The target is a nuclear transport factor 2 family protein from Nocardia, or possibly one domain of it.

Target sequence: MRFSKTPAIAMLALIALITASCARNNADGAPQLSDHDQIAALVPRLGTALDERNIDQLRVICTDDITVETPGGRSVGHDAVIAQANRIHTSGQQTQHVLTDIVVDLQRDRAEVRANSTATFVLANSSTTPATPLFRVGEIYRFRAARTDHGWRLSRVASTPVWGEGTLPPTITRR

The starting design is a 67-residue helical minibinder: SIDDELPFIVNAFQQLYPLFNPEQKSEFEDLLEEYEAMDDSTSEEEKEYLLEKFTELFNRVMKERSS

Folding the sequences together gives this model.
């Protein structure tokens, strides 16, 4: 059926553009961002999961066979990666990852991704006192992403330090 | 607590490992071996000693890099 050329046409054109660009649903039935945007969003979601100690989110951010290759070593699989993250990220201990310059190189059902990361490490002993940064590390992160039945997931995470700064306080002598 | 601080510090320090010189790498690896050998019988005093050694090494490494 034909719609009029007045505001109804403009409203339908807006809906059609939204539908055409966002018509695809993921396996869960929700409206989808573009492939590029879904892949790029995985990067800050990873940082957020670590910084907020929501480590179980790695089960939905990463593939089952995720490979992590960092200066701390190589871990393969959800369980190993989650166990390693849980050993490090405890209450009263905090990181802040700032992830920028995200470049996605998409090839059908796979993608290569790179980002800059500045991670600030904070050892806070009181929730009522502003935390003092201990040190910061600048890294280049490289990821691989894969399309799965549950959407895009990270299948490889690697990092390489570029710089570091700071000193540890004499907290060791505070016994 | 020491059970929170030690793993956090070790991991933080380990992120910089590729930037260490060979002597710094060797010293870090020796401490890391001792850390990885810990188990349920490891005393609080042993953990505090490791934290002290990691802290001393870290600060020396950072001082040497800035010189």
């Amino acid at each position: 059926m034909r719609f009029s050329k007045t505001p109804a046409i403009a409203m339908l054109a807006l809906i059609a553009l939204i539908t055409a660009s966002c018509a695809r649903n993921n396996a869960d039935g929700a409206p989808q961002l573009s492939d590029h945007d879904q892949i790029a969003a995985l990067v800050p979601r990873l940082g957020t999961a670590l910084d907020e100690r929501n480590i179980d989110q790695l089960r939905v951010i990463c593939t089952d066979d995720i490979t992590v290759e960092t200066p701390g070593g190589r871990s393969v699989g959800h369980d190993a990666v989650i166990a390693q993250a849980n050993r490090i990220h405890t209450s009263g201990q905090q990181t802040q990852h700032v992830l920028t310059d995200i470049v996605v190189d998409l090839q059908r059902d796979r993608a290569e991704v790179r980002a800059n990361s500045t991670a600030t490490f904070v050892l806070a002993n009181s929730s009522t006192t502003p935390a003092t940064p201990l040190f910061r590390v600048g890294e280049i992160y490289r990821f691989r992403a894969a399309r799965t039945d549950h959407g895009w997931r990270l299948s490889r995470v690697a990092s390489t330090p570029v710089w570091g700064e700071g000193t540890l306080p004499p907290t060791i002598t505070r016994r | 607590s020491i059970d929170d601080e030690l793993p956090f510090i070790v991991n933080a320090f380990q992120q910089l490992y590729p930037l260490f010189n060979p002597e710094q790498k060797s010293e870090f690896e020796d401490l890391l071996e001792e850390y990885e050998a810990m188990d349920d019988s490891t005393s609080e005093e042993e953990k505090e000693y490791l934290l002290e050694k990691f802290t001393e090494l870290f600060n020396r490494v950072m001082k040497e890099r800035s010189s």

The site spans target strands bearing Phe121, Leu123, Phe135, Val137 and Pro161, loop residues Pro71 and Leu168, and helical Ile172. The binder meets it with helices 1 and 3. All structures here are computed, and every verdict on binding is a prediction from a modelled interface, not a measurement.

## Trial 1

Problem: Predicted gain, loss or no change from D30T?

Solution: No change. Neither aspartate nor threonine at this position in binder helix 2 keeps in contact with the target, which probably explains the indifference. The starting design remains the running best.

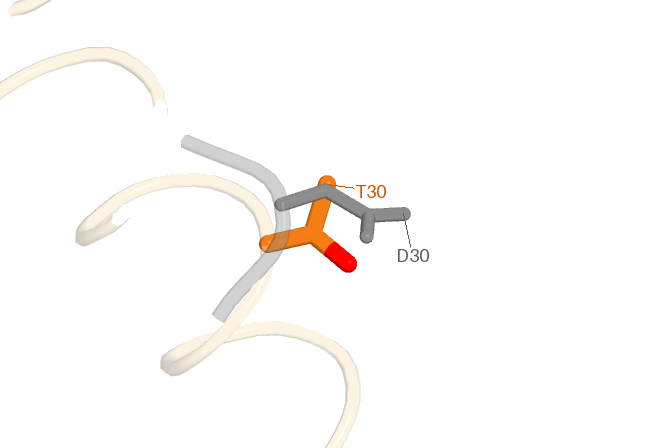
D30T has no target residue close enough to draw; close-ups show old side chains gray, new ones orange and target residues blue. Throughout, dashed lines are the polar contacts of just the one model drawn; the text goes by what most predictions agree on, which may be fewer bonds.

## Trial 2

Problem: Would you call P18K with N59K a predicted gain or loss?

Solution: Seemingly a loss, and both are dropped. Binder Pro18 rests on target Pro71 and Pro161, while binder Asn59 hydrogen-bonds to the backbone of target Leu168. Long, charged lysines may suit neither spot, but the variant cannot be placed reliably enough to tell.

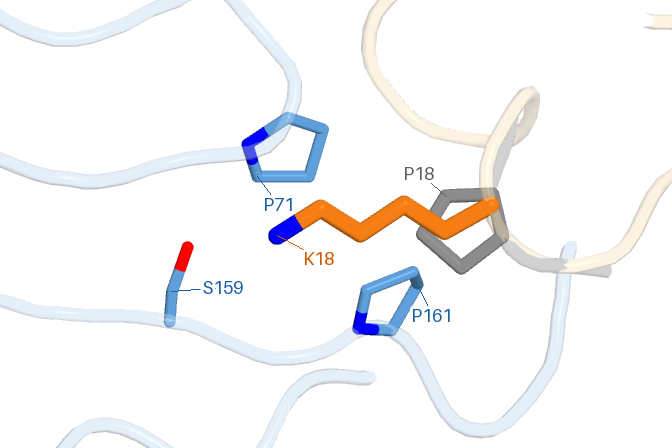
P18K beside target Pro71, Ser159 and Pro161.

## Trial 3

Problem: Describe how the I9V, P18W variant is predicted to bind compared with the running best.

Solution: About equally well, so it is not kept. In binder helix 1, Val9 retains target Leu168 and Trp18 retains target Pro71 and Pro161. The binder shifts, trading contacts elsewhere, and the large ring brings no evident benefit.

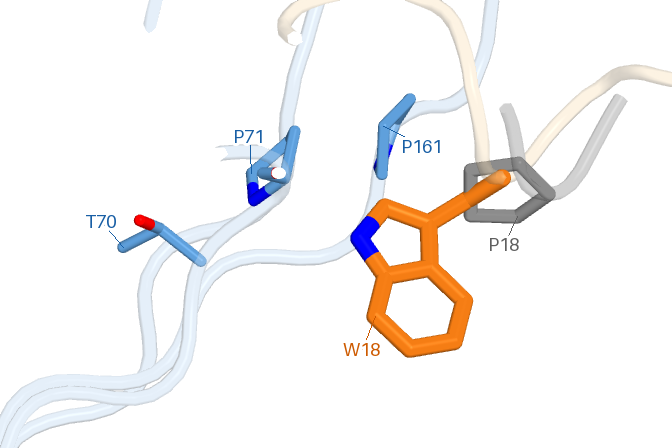
P18W beside target Thr70, Pro71 and Pro161.

## Trial 4

Problem: Would L6I with N59D improve predicted binding?

Solution: Probably, yes, and this becomes the running best. Binder position 6 has no lasting target contact either way. In helix 3, Asp59 gives up asparagine's backbone hydrogen bond and only grazes target Leu168. The binder shifts, bringing its Phe8 onto target Leu134 and its Gln15 onto target Phe135. That repositioning may help, but the substituted residues' own contacts do not explain the gain.

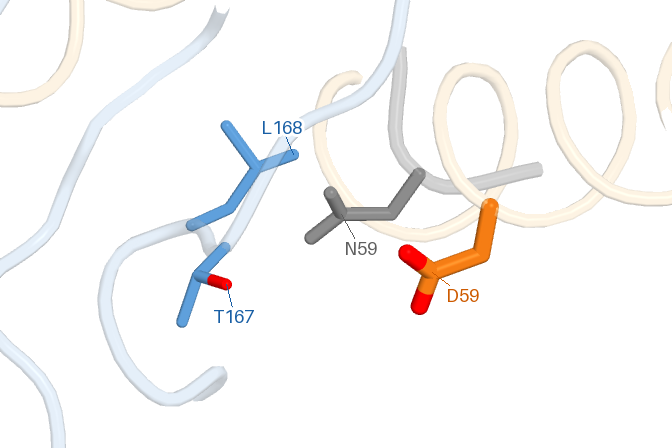
N59D beside target Thr167 and Leu168.

## Trial 5

Problem: True or false: F8L with E48L changes predicted binding very little.

Solution: False; it deteriorates, and the pair is dropped. Binder Phe8 lies across target Phe121, Val122, Leu123, Pro133, Leu134 and Phe135, whereas leucine reaches only Gln93 and Leu123 in a shifted pose. Binder Leu48 still touches target Arg175 but cannot form glutamate's salt bridge. Either loss could contribute.

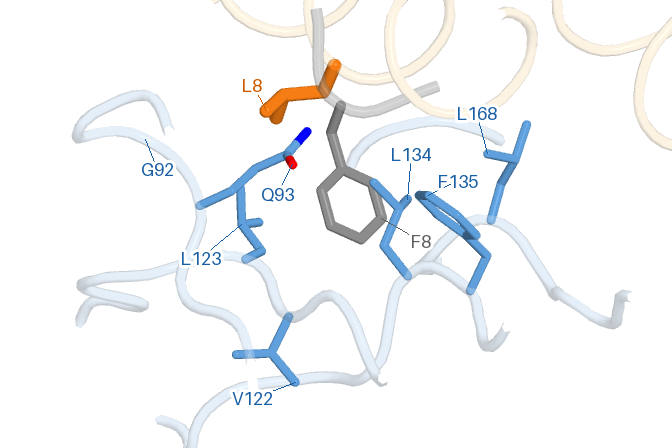
F8L among target Gln93, Leu123, Leu134 and Phe135.

## Trial 6

Problem: Following F58I and D59N, how is the binder predicted to compare with the running best?

Solution: It binds far worse in the model, so neither stays. Binder Asn59 recovers its hydrogen bond to the target backbone, and Ile58 touches target Leu168, as phenylalanine does. The contacts leave the drop unexplained, although losing an aromatic ring from helix 3 may loosen the packing.

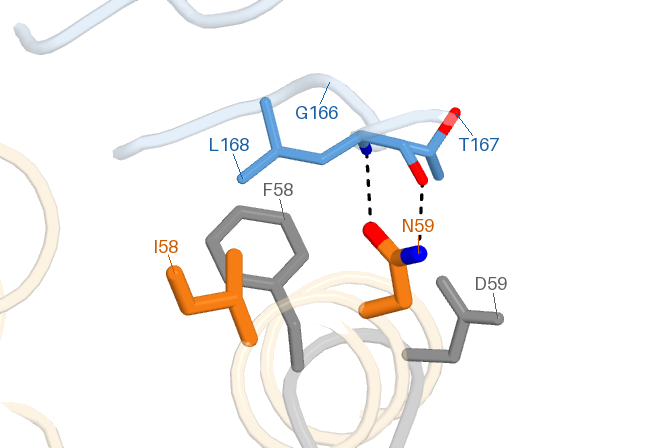
D59N and F58I beside target Gly166, Thr167 and Leu168.

## Trial 7

Problem: Predicted gain, loss or no change from F13L with Q15I?

Solution: Gain, and both carry forward. Binder position 13 stays off the target. Nearby in helix 1, Gln15 touches only target Phe135, while Ile15 adds Phe121 and Val137. A branched hydrocarbon should suit this greasy patch better than a polar amide, though F13L may share the credit.

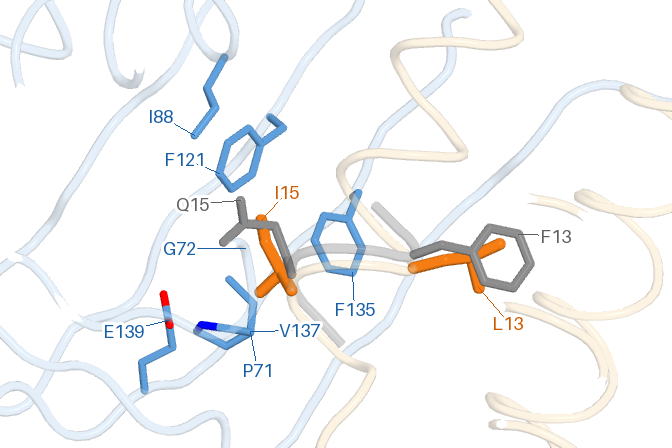
Q15I and F13L with target Phe121, Phe135 and Val137.

## Trial 8

Problem: In your view, do E5L, L16Y and L19M together make a predicted gain or loss?

Solution: Seemingly a large loss, and all are discarded. In the running best, binder Glu5 brushes target Leu123, Leu16 sits on target Phe135 and Gly164, and Leu19 on target Pro161. Tyrosine may be too bulky at 16, but the variant has no dependable pose to inspect.

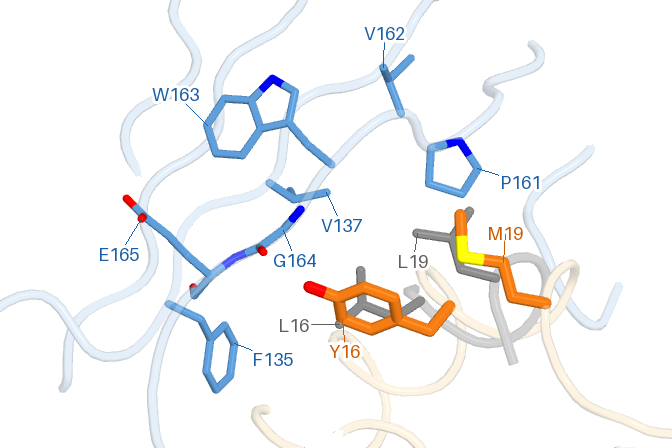
L16Y and L19M beside target Phe135, Pro161 and Gly164.

## Trial 9

Problem: Describe the predicted binding of the A12P, I15A, M62I variant relative to the running best.

Solution: It is far weaker, and the running best stands. Binder Ala12 and Ile15 both meet target Phe135, and binder Met62 lies along target Gly164 and Glu165. The model cannot settle on a placement for the variant. Proline may disrupt helix 1 while alanine strips away hydrophobic surface.

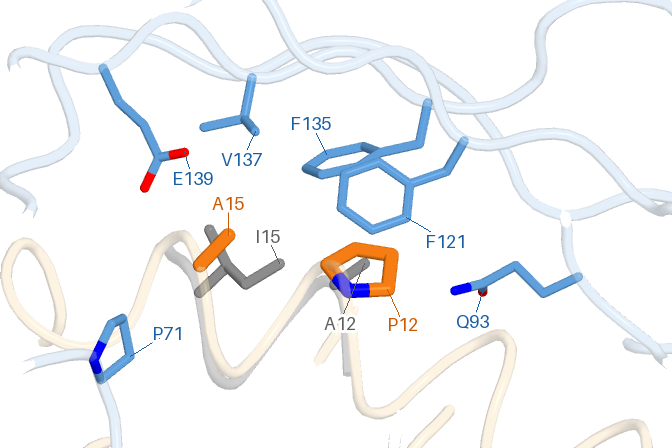
I15A and A12P beside target Phe121, Phe135 and Val137.

## Trial 10

Problem: Would F8M, L51Y and T55M make the binder better in the model?

Solution: Probably not; it looks far worse and is set aside. Binder Met8 keeps target Leu123 and Leu134 but loses Gln93, Phe121, Val122 and Phe135. In helix 3, the larger Tyr51 and Met55 merely retain target Ile172 and Leu168, respectively. A flexible chain seems a poor replacement for the ring at 8, though crowding could also contribute.

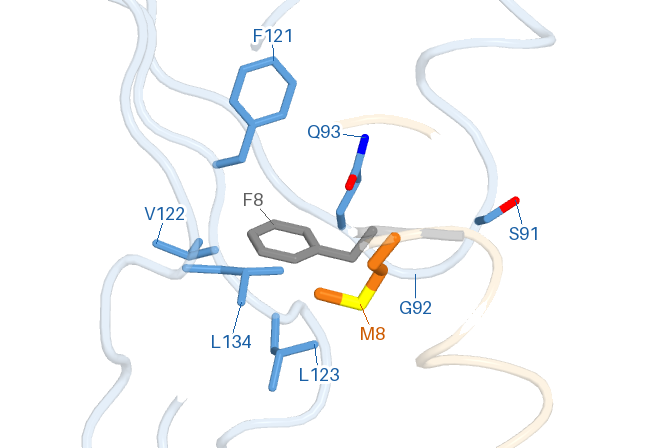
F8M among target Gln93, Phe121, Leu123 and Leu134.

## Trial 11

Problem: True or false: F58Y changes predicted binding very little.

Solution: True, so Phe58 stays. Binder Tyr58 keeps the same packing against target Phe135, Gly166 and Leu168 and adds a hydrogen bond to the Gly166 backbone. That bond may only repay the cost of taking the hydroxyl out of water.

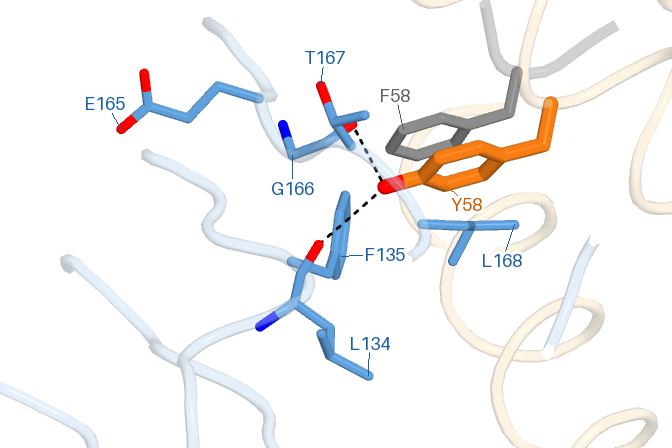
F58Y beside target Phe135, Gly166 and Leu168.

## Trial 12

Problem: Following T55A, how does predicted binding compare with the running best?

Solution: It is better, and Ala55 carries forward. Binder Thr55 presses on target Leu168, whereas alanine only skims Leu168 and Ile172, and binder Met62 now reaches target Gly166. This lone substitution earns the credit. A small, helix-favoring residue plausibly lets helix 3 settle against the target loop.

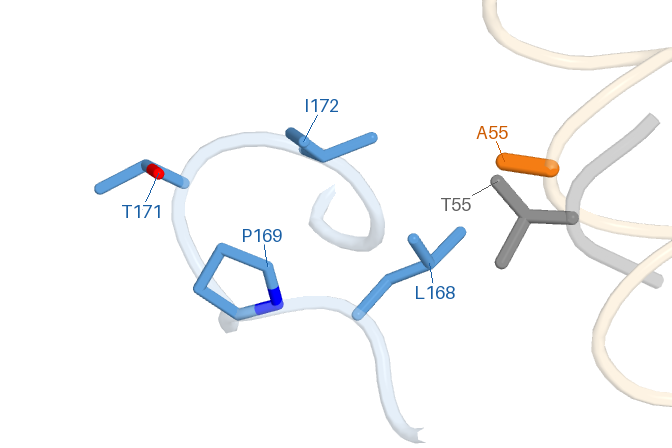
T55A beside target Leu168 and Ile172.

## Trial 13

Problem: Predicted gain, loss or no change from F8I with L16Y?

Solution: A large loss, and neither is kept. Binder Ile8 touches only target Leu134 and Pro169, abandoning most of the ring's footprint, and Tyr16 loses leucine's hold on target Phe135 and Gly164. The pose shifts, taking binder Phe58 and Met62 off target Phe135. Both new shapes may fit poorly.

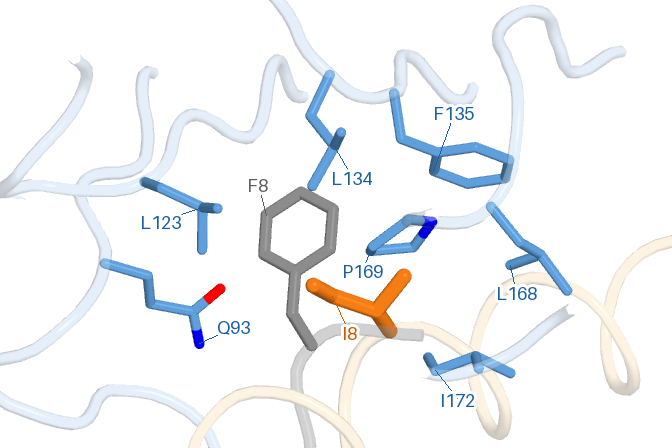
F8I among target Leu123, Leu134, Phe135 and Pro169.

## Trial 14

Problem: Would you expect a gain or a loss from L19F, A55K and R65K?

Solution: Seemingly a large loss, so all are dropped. Binder Phe19 adds target Val162 to Pro161, Lys55 hydrogen-bonds to the backbone of target Pro169, and Lys65, like arginine, hardly meets the target. Meanwhile binder Leu16 and Leu51 lose target Gly164 and Ile172, respectively. The added bulk may displace useful packing.

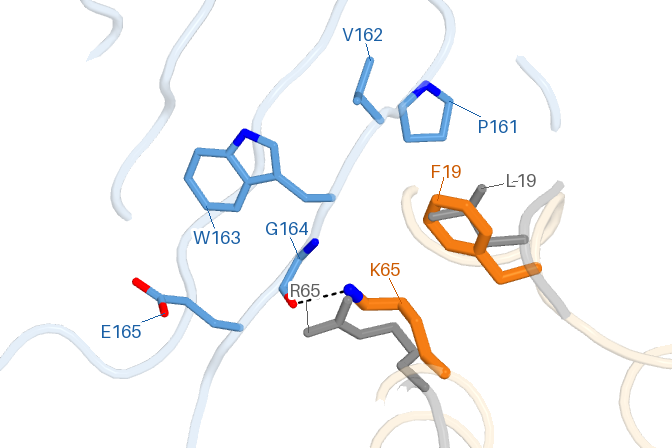
L19F and R65K beside target Pro161, Val162 and Gly164.

## Trial 15

Problem: Describe how the I9P, I15A variant is expected to bind beside the running best.

Solution: Far more weakly, and it goes no further. Binder Pro9 makes only glancing contact with target Leu168, which isoleucine packs against. Binder Ala15 keeps target Phe135 but loses Phe121 and Val137, and binder Phe8 slips off target Val122 and Leu123. A distorted helix and an underfilled patch are both plausible causes.

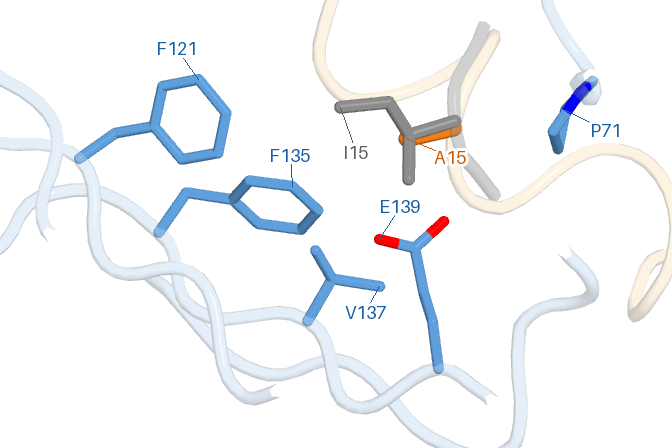
I15A beside target Phe121, Phe135 and Val137.

## Trial 16

Problem: Would E5R with F8N strengthen predicted binding?

Solution: Probably not; it looks far worse and is discarded. Binder Arg5 keeps target Ile172 and adds a hydrogen bond to its backbone. Binder Asn8 bonds to target Ser91 and touches Gln93 but leaves the hydrophobic patch entirely. These polar contacts apparently cannot replace the ring's packing.

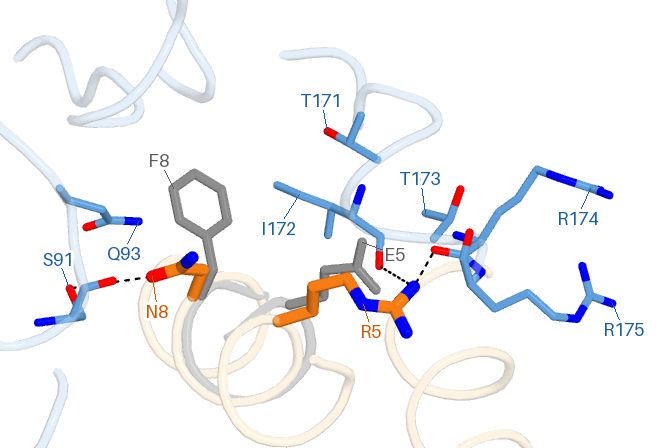
F8N and E5R with target Ser91, Gln93 and Ile172, the old binder laid onto the new pose.

## Trial 17

Problem: True or false: L51A with A55K leaves predicted binding much the same.

Solution: False; it deteriorates, and the running best stands. Binder Ala51 keeps target Ile172 but loses Arg175. Binder Lys55 packs against target Leu168 and Ile172, while binder Met62 leaves target Phe135 and Gly166. A long side chain at 55 may prop helix 3 away, though L51A could also hurt.

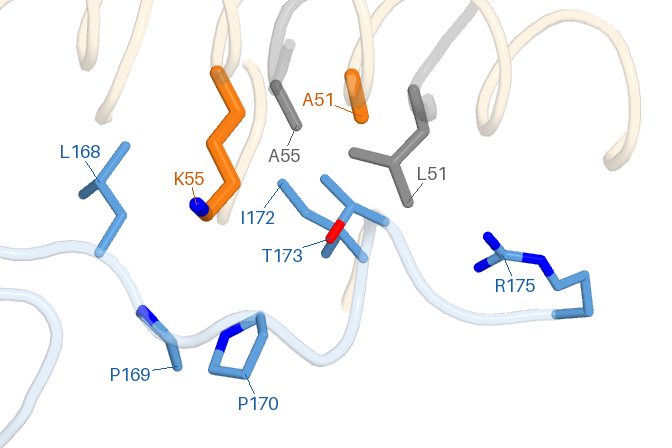
A55K and L51A beside target Leu168, Ile172 and Arg175.

## Trial 18

Problem: Following I9V, L16V and R65L, how does predicted binding compare with the running best?

Solution: It is better, and all three are kept. Binder Val9 retains target Leu168, and Val16 retains target Phe135 while releasing Gly164. In helix 3, Leu65 rests on target Gly164, which arginine only grazes. Compact nonpolar side chains may fit more snugly here, but no single substitution can be credited.

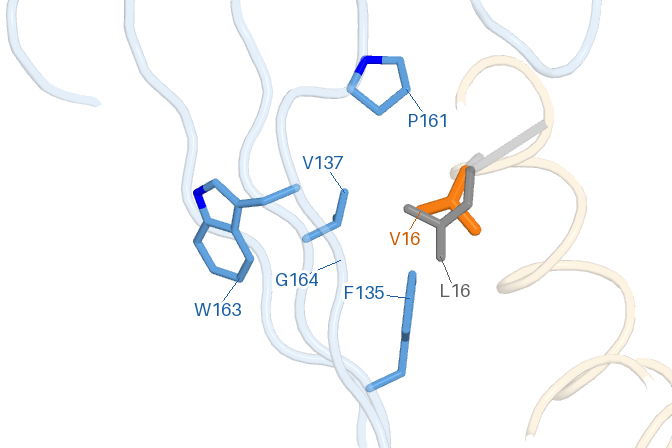
L16V beside target Phe135, Val137 and Gly164.

## What the target favors

The design from trial 18 is the overall best, predicted to bind far better than the start. It carries L6I, I9V, F13L, Q15I, L16V, T55A, N59D and R65L.

Final sequence: SIDDEIPFVVNALQIVYPLFNPEQKSEFEDLLEEYEAMDDSTSEEEKEYLLEKFAELFDRVMKELSS

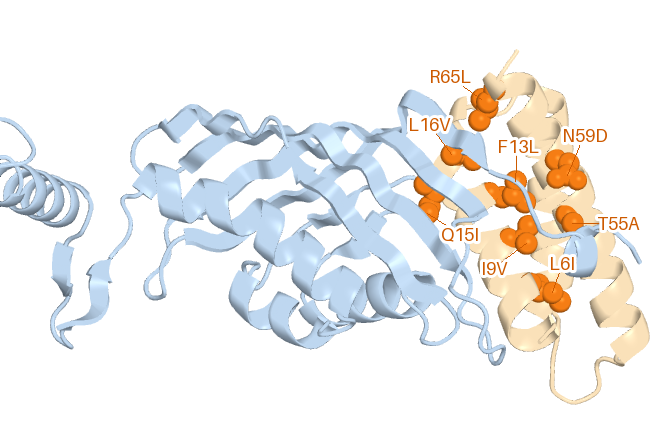
The final complex, with the target pale blue, the binder pale orange and side chains that differ from the start as orange spheres.

The predictions favor a largely hydrophobic face centered on target Phe135. On binder helix 1, they favor phenylalanine at 8, spread across the target's Phe121 to Leu123, Leu134 and Phe135, and isoleucine at 15, covering Phe121, Phe135 and Val137. Every variant replacing either fares worse, although always with other substitutions present. Modest nonpolar residues suit binder positions 9, 12, 16 and 19.

On binder helix 3, the predictions favor an aromatic ring at 58 against target Phe135 and Leu168, and a small residue at 55, where alanine is the one gain tested alone. Binder Leu51, Met62 and Leu65 complete the face against target Ile172 and the strand from Gly164 to Gly166.

The trials caution against proline at binder positions 9 and 12, tyrosine at 16 and long side chains at 55. Extra hydrogen bonds bring no evident reward, so the predictions favor well-fitted nonpolar packing first.